# Shaping a nanobody against an acyl-CoA thioesterase

An arginine on a β-strand marks the site where a nanobody meets its target, an acyl-CoA thioesterase from a Gemmataceae bacterium. All structures and outcomes here are computed, and none is confirmed by experiment.

Target sequence: MSTTFEYQRRVEFADTDLAGVVHFTRFFQYMEEAEHAFLRSRGLSVVTRWNGQPIGWPRVAAACEYFRPAFFEDVLTIRLELTRVGSKALSYTAEFYRGEELIARGQVTTCCCRMEPGGRMTAIELPDDIRTRLTGGPLG

Starting nanobody: QVQLQESGGGLVQAGGSLRLSCAASGSVSSLLDTTWYRQAPGKQREWVATMLAVGIEDYASSVEGRFTLSRDNAKNTVYLQMNSLKPEDTAVYYCNLEQPPTDYWGQGTQVTVSS

A model of the two together, with the target as the first chain:
């Protein structure tokens, strides 16, 4: 069983700052791209309904450590690992590589929520079908 | 800067209950997750439950429905109520407080469930 997923992302000019280096905030966007690709690989979407109810995945925590700069045109391999599947929350670790070189390491925790009018969100138990897709390996 | 102390472990018969406490002292931020882990002899440390900083309780499937988290903010203490205990729940239970860049760990409290 694999709880890991790899995503490749080229650093674009718009990602870089005045120093020619990927702006630190872009790593959070890269993690989100990797997460969405992971969900798609499991037959899921970040925008979904379950039993007619809209379900979302708000972020409740995110962090990133930076070890080396990344530059325009670098291709980053993002190793995403689903490190925790709880009753209501998911935690991911993301490691960013250029070749074999570790560039950054991030962590994100999201909650499974019923999305309500007015932007209200209620944490709910992770539906069993979603849990199974997350932990059961990629769909062919 | 932050110190954690677990308590409430002990010996109990299968089907019994225990309440573990994780008390934090020092420079504690109210915006931190408090997590319980357990480790049985010869096994890897296993995640049990997390009280997320936002107040959401999150449980491993092996304990959901039997274990319940609660928090007393005045005492900086998170509790783990363990009901319907099974011999496979036998382990040293550790609490962890995630305060980047550093995690804090308690010393652990032994829980032993006899058949």
């Amino acid at each position: 069983m694999s709880t890991t997923f790899e995503y490749q992302r080229r650093v674009e000019f718009a990602d870089t700052d005045l120093a020619g280096v990927v702006h630190f905030t872009r790593f959070f966007q890269y993690m989100e791209e990797a997460e969405h690709a992971f969900l798609r690989s499991r037959g899921l979407s970040v925008v979904t309904r379950w039993n007619g109810q809209p379900i979302g995945w708000p972020r409740v925590a995110a962090a990133c450590e930076y070890f080396r700069p990344a530059f325009f045109e670098d291709v980053l391999t993002i190793r995403l690992e689903l490190t925790r599947v709880g009753s209501k929350a998911l935690s991911y670790t993301a490691e960013f590589y250029r070749g074999e070189e570790l560039i950054a390491r991030g962590q994100v925790t999201t909650c499974c929520c019923r999305m309500e009018p007015g932007g209200r969100m209620t944490a709910i138990e992770l539906p069993d079908d979603i849990r199974t897709r997350l932990t059961g390996g990629p769909l062919g | 800067q932050v110190q954690l102390q677990e308590s409430g472990g002990g010996l109990v018969q299968a089907g019994g209950s225990l309440r573990l406490s994780c008390a934090a002292s020092g420079s504690v931020s109210s915006l931190l997750d408090t997590t319980w882990y357990r480790q049985a002899p010869g096994k890897q440390r296993e995640w049990v439950a997390t009280m997320l900083a936002v107040g959401i309780e999150d449980y491993a499937s092996s304990v959901e429905g039997r274990f319940t988290l609660s928090r007393d903010n005045a005492k900086n203490t998170v509790y783990l109520q363990m009901n319907s205990l099974k011999p496979e729940d036998t382990a040293v239970y550790y609490c962890n407080l995630e305060q980047p860049p550093t995690d804090y760990w308690g010393q652990g409290t032994q829980v032993t469930v006899s058949s």

Numbering is sequential along each chain, and residues belong to the nanobody unless assigned to the target. The arginine, target Arg84, hydrogen-bonds to Tyr37 and Thr50 and rests against Trp47, while CDR2 meets the target's Gly86–Ala89 loop. Each step modifies the reference, the best design so far, beginning with the starting nanobody.

1. Any binding penalty from Glu57→Ile + Asp58→Tyr + Tyr59→Asn? Yes, a large one is predicted, and the reference stands. In the reference, Asp58 hydrogen-bonds to the backbone of target Ser87, Lys88 and Ala89, Tyr59 bonds through its backbone to target Ser87, and Glu57 grazes that loop. The variant cannot be placed reliably, perhaps because this network is disrupted.

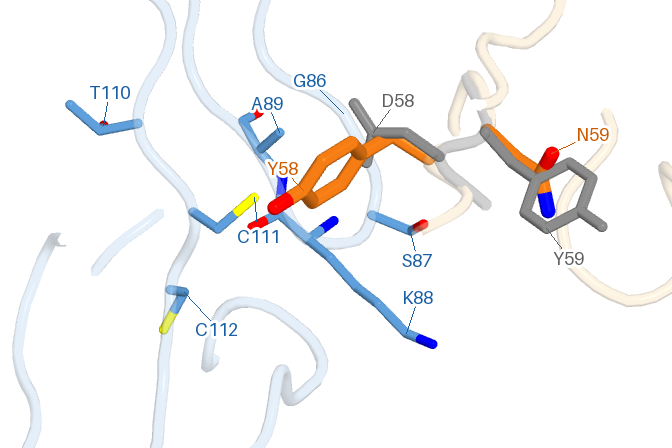
Asp58→Tyr and Tyr59→Asn are overlaid on the earlier pose near target Gly86–Ala89, with old side chains gray, new ones orange and target residues blue. The close-ups each come from a single predicted structure, whose polar contacts are dashed; the description keeps to bonds found in a majority of the models.

2. Does Val54→Phe + Pro101→Phe improve binding to the target? Yes, in the prediction, and this becomes the reference. Phe54 lies against target Val60, as valine did. In CDR3, Pro101 had no lasting contact, whereas Phe101 covers target Ala63, Cys64, Glu65, Arg105 and Gln107, and Pro100 now meets target Ala63. Burying this strand surface under a ring probably helps, though neither replacement is tested alone.

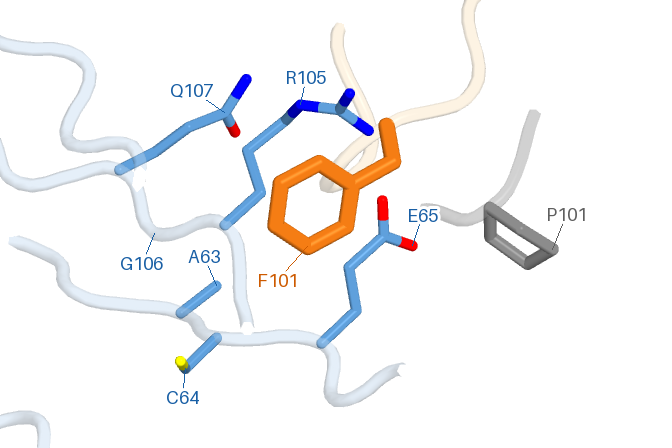
Pro101→Phe is shown near target Ala63–Glu65 and Arg105–Gln107, with the old binder overlaid on the new pose.

3. Does Asp33→Met + Ala53→Pro + Gly55→Asp damage binding? It doesn't; predicted binding improves, and all three are kept. Met33 gains a light touch on target Ala61 and Thr109, position 53 still grazes target Val60, and position 55 stays out of contact. Leu52 loses its packing against target Thr109, so the contacts do not readily explain the gain.

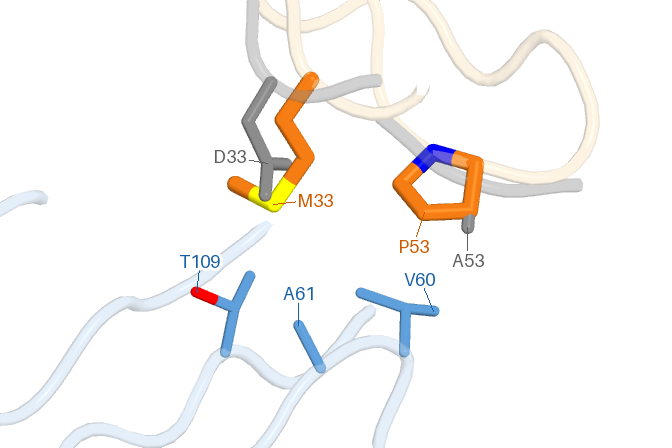
Ala53→Pro and Asp33→Met appear with target Val60, Ala61 and Thr109.

4. With Leu31→Asn + Glu98→Gln + Pro100→Gly, is binding tightened or loosened? Tightened, by the look of the prediction, and these carry forward. Position 98 trades a salt bridge with target Arg84 for a hydrogen bond to target Gln107. Gly100 only brushes target Ala63, where proline packed, Leu52 regains target Thr109, and position 31 remains unengaged. A more flexible CDR3 may help the two glutamines pair.

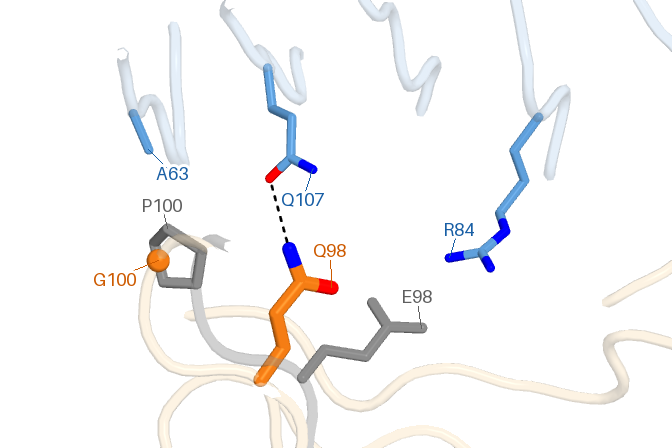
Pro100→Gly and Glu98→Gln appear with target Ala63, Arg84 and Gln107.

5. Any binding penalty from Thr34→Met + Asp103→Asn? None; it's a predicted bonus, and both join the reference. Neither position holds a contact with the target before or after, so the interface leaves this unexplained.

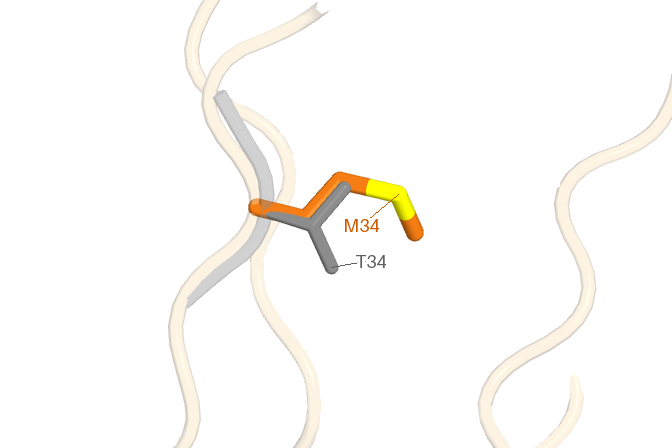
Thr34→Met is shown, with no target residue near enough to draw.

6. Does Asp58→Leu + Gly100→Pro + Phe101→Leu improve binding? No, it makes predicted binding far worse, and the reference stays. No dependable pose emerges. Leucine cannot supply Asp58's side-chain hydrogen bonds and is smaller than Phe101, which by now also covers target Gly106. Either loss could matter, as could stiffening position 100.

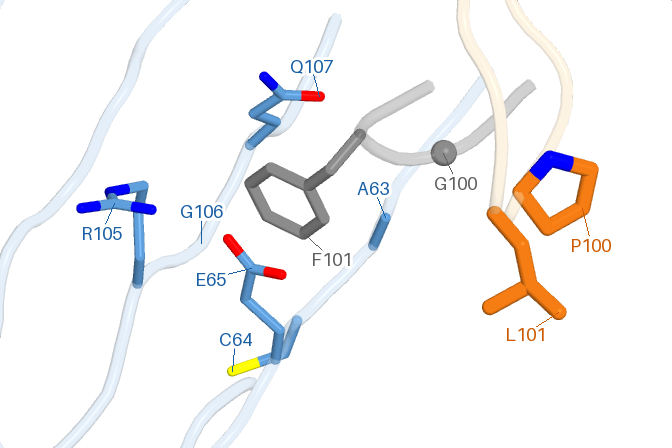
Phe101→Leu and Gly100→Pro are overlaid on the earlier pose near target Ala63–Glu65 and Arg105–Gln107.

7. Does Phe54→Gly + Tyr59→Gln + Gly100→Leu damage binding? It does; modelled binding suffers badly, and the set is dropped. Gly54 loses target Val60, and Leu100 merely skims target Gln107. Gln59 keeps the bonds to target Ser87, which use its backbone. The disturbance seems to spread: Asp58 loses a hydrogen bond to target Ser87, and Phe101 leaves target Arg105 and Gly106.

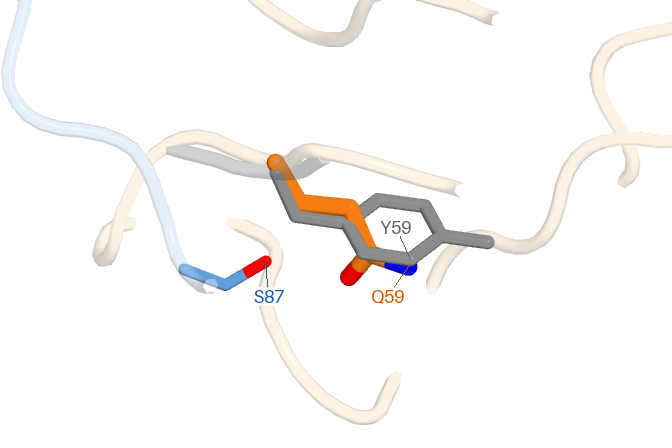
Tyr59→Gln appears beside target Ser87.

8. With Pro53→Gly + Phe54→Leu, is binding tightened or loosened? Loosened, as modelled, so neither is kept. Both positions lose touch with target Val60. Since the smaller valine reached it from position 54 at the start, a floppier loop may matter more here than side-chain size.

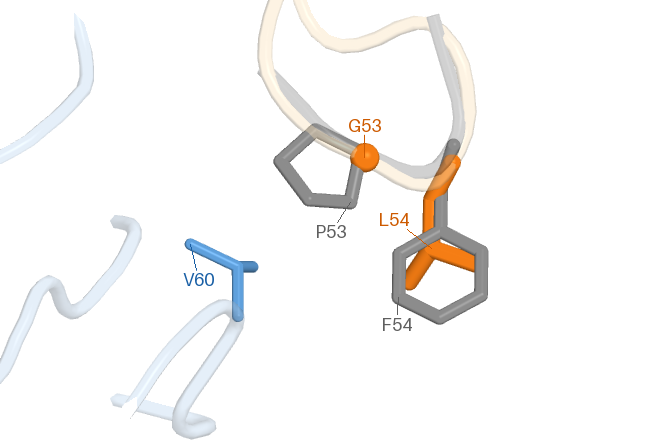
Pro53→Gly and Phe54→Leu appear with target Val60.

9. Any binding penalty from Ile56→Phe + Asp58→Val + Phe101→Asn? Yes, a heavy predicted penalty, and the reference holds. The variant's placement is uncertain. A ring may crowd target Cys111 and Ala123, where Ile56 fits, while valine lacks Asp58's carboxylate and asparagine lacks Phe101's broad nonpolar face.

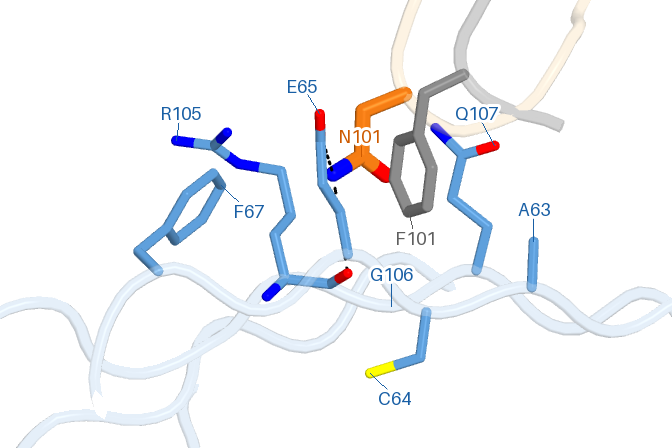
Phe101→Asn appears with target Ala63–Glu65, Phe67 and Arg105–Gln107.

10. Does Ile56→Ala + Tyr59→Phe + Phe101→Tyr improve binding? No, computed binding is far worse, and the set is discarded. Without a trustworthy pose, the cause is unclear. Alanine may leave a gap over target Cys111 and Ala123, or the added hydroxyl at 101 may fit poorly against the target's strands.

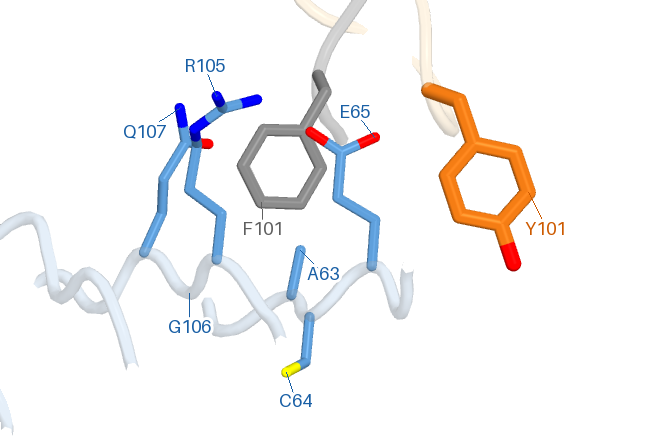
Phe101→Tyr is overlaid on the earlier pose near target Ala63–Glu65 and Arg105–Gln107.

11. Does Gln98→Asn + Phe101→Gln damage binding? It does; predicted binding suffers, and the reference stays. Asn98 loses the hydrogen bond to target Gln107, plausibly because it is shorter. Of the patch that Phe101 covered, polar Gln101 retains only target Ala63.

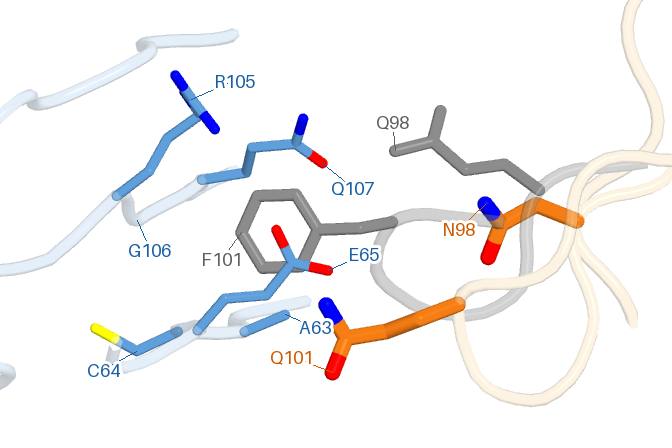
Phe101→Gln and Gln98→Asn appear with target Ala63–Glu65 and Arg105–Gln107.

12. With Leu32→Asn + Gln98→Glu + Phe101→Leu, is binding tightened or loosened? Loosened, going by the prediction, so none is kept. Glu98 only grazes target Gln107 and does not recover its earlier salt bridge. Leu101 holds target Ala63–Glu65 but gives up target Arg105–Gln107. Position 32 stays out of contact, and Met33's closer packing against target Ala61 apparently cannot compensate.

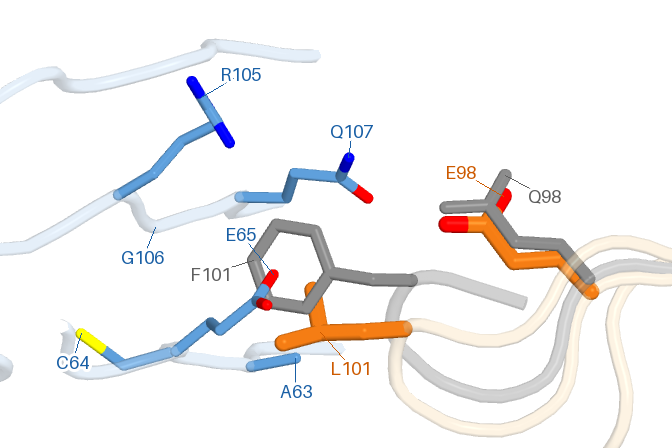
Phe101→Leu and Gln98→Glu appear with target Ala63–Glu65 and Arg105–Gln107.

13. Any binding penalty from Asp58→Tyr + Gly100→Ser? Yes, a large computed penalty, and both are dropped. The variant finds no convincing pose. Gly100 only brushed the target, so the likelier cause is a bulky ring where aspartate accepted hydrogen bonds from the target loop, though the pair is not separated.

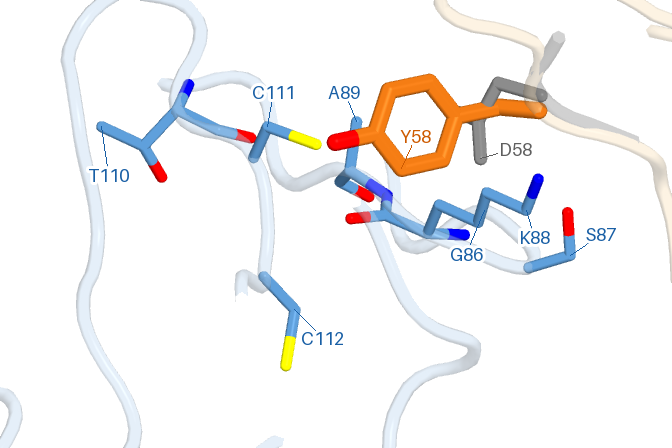
Asp58→Tyr is overlaid on the earlier pose near target Gly86–Ala89 and Thr110–Cys112.

14. Does Met33→Gln + Asp58→Ser improve binding? No, predicted binding is far worse, and the reference stands. Again the placement is unreliable. Met33 touched the target only lightly, which points toward position 58: serine is small and polar, but probably cannot reproduce a carboxylate's bonding network.

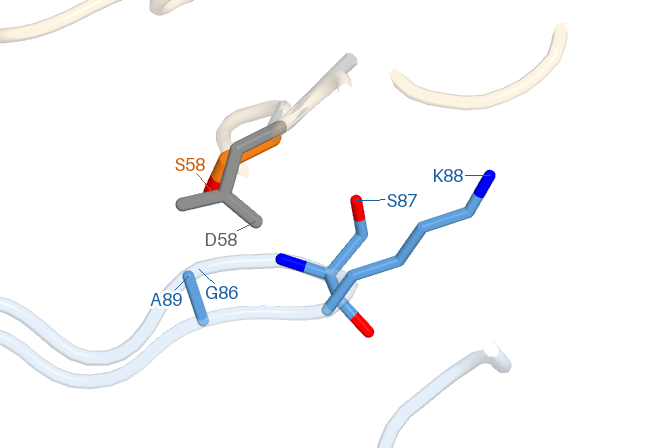
Asp58→Ser is overlaid on the earlier pose near target Gly86–Ala89.

15. Does Pro53→Asp + Phe54→Tyr + Glu57→Lys damage binding? It does; modelled binding suffers greatly, and nothing carries forward. New contacts cannot be read with confidence. Added polarity may be unwelcome by target Val60, where Phe54 packed, and Lys57 may repel target Lys88, which glutamate grazed.

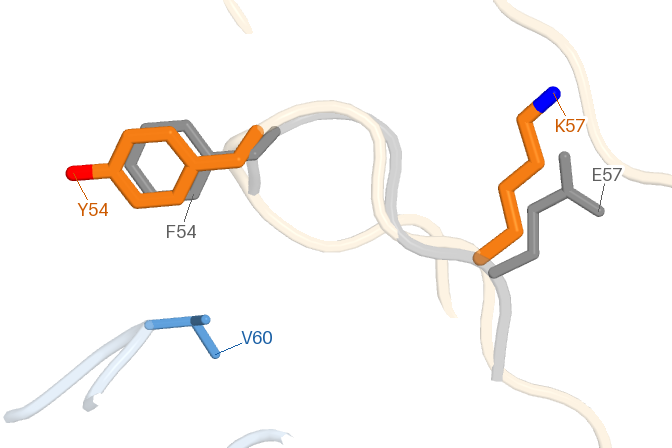
Glu57→Lys and Phe54→Tyr appear with target Val60.

16. With Leu32→Tyr + Met33→Leu + Phe101→Leu, is binding tightened or loosened? Loosened, as computed, leaving the reference unchanged. Position 32 remains unengaged, and Leu33 brushes target Ala61 but no longer target Thr109. Leu101 misses target Arg105 and Gly106, again suggesting that leucine covers this patch less well than phenylalanine.

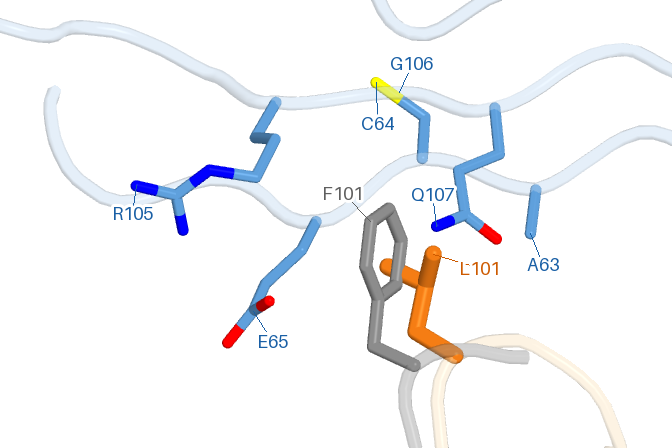
Phe101→Leu appears with target Ala63–Glu65 and Arg105–Gln107.

17. Any binding penalty from Thr35→Trp + Glu57→Asp + Gln98→Tyr? Yes, a large one is predicted, and the set is rejected. Trp35 presses on target Arg84, which threonine only skimmed, while Tyr37 and Trp47 lose their hold on it. Tyr98 packs against target Gln107 without the hydrogen bond, Asp57 grazes only target Lys88, and Ile56 leaves target Ala123. Extra packing by Met33 and Asp58 seemingly cannot offset these losses.

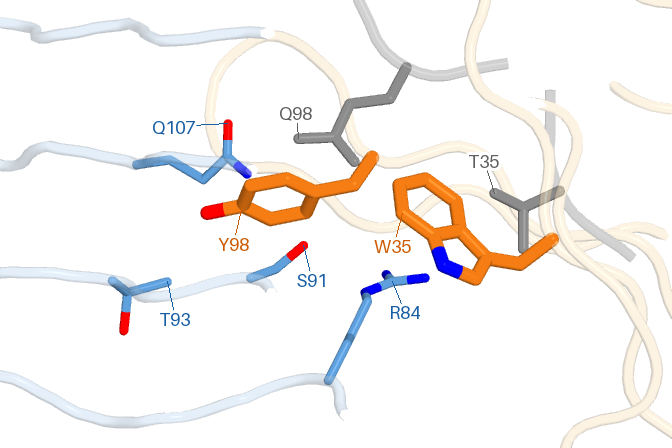
Gln98→Tyr and Thr35→Trp appear with target Arg84, Ser91, Thr93 and Gln107.

The best design is the reference from step 5, carrying every replacement from steps 2 through 5. It is predicted to bind far better than the start, with a confidently modelled interface.

Final nanobody: QVQLQESGGGLVQAGGSLRLSCAASGSVSSNLMMTWYRQAPGKQREWVATMLPFDIEDYASSVEGRFTLSRDNAKNTVYLQMNSLKPEDTAVYYCNLQQGFTNYWGQGTQVTVSS

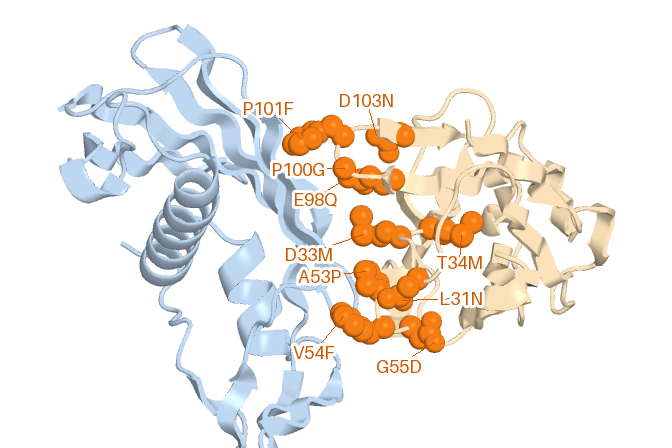
The whole final complex shows the target in pale blue and the binder in pale orange, with side chains that differ from the start as orange spheres.

The predictions favor a binder with aspartate at 58, bonding to the target's Ser87–Ala89 backbone, and phenylalanine at 101, spanning target Ala63–Glu65 and Arg105–Gln107. They also favor nonpolar side chains at 52, 54 and 56, against target Thr109, Val60 and Cys111 respectively, and glutamine at 98 to reach target Gln107. Position 59 contributes through its backbone, while Tyr37, Trp47 and Thr50 surround target Arg84.

They disfavor replacing Asp58, putting smaller or more polar residues at 101, introducing glycine at 53 or 54, and crowding target Arg84. Because replacements always come in groups, each preference is an inference, best supported at positions 58 and 101.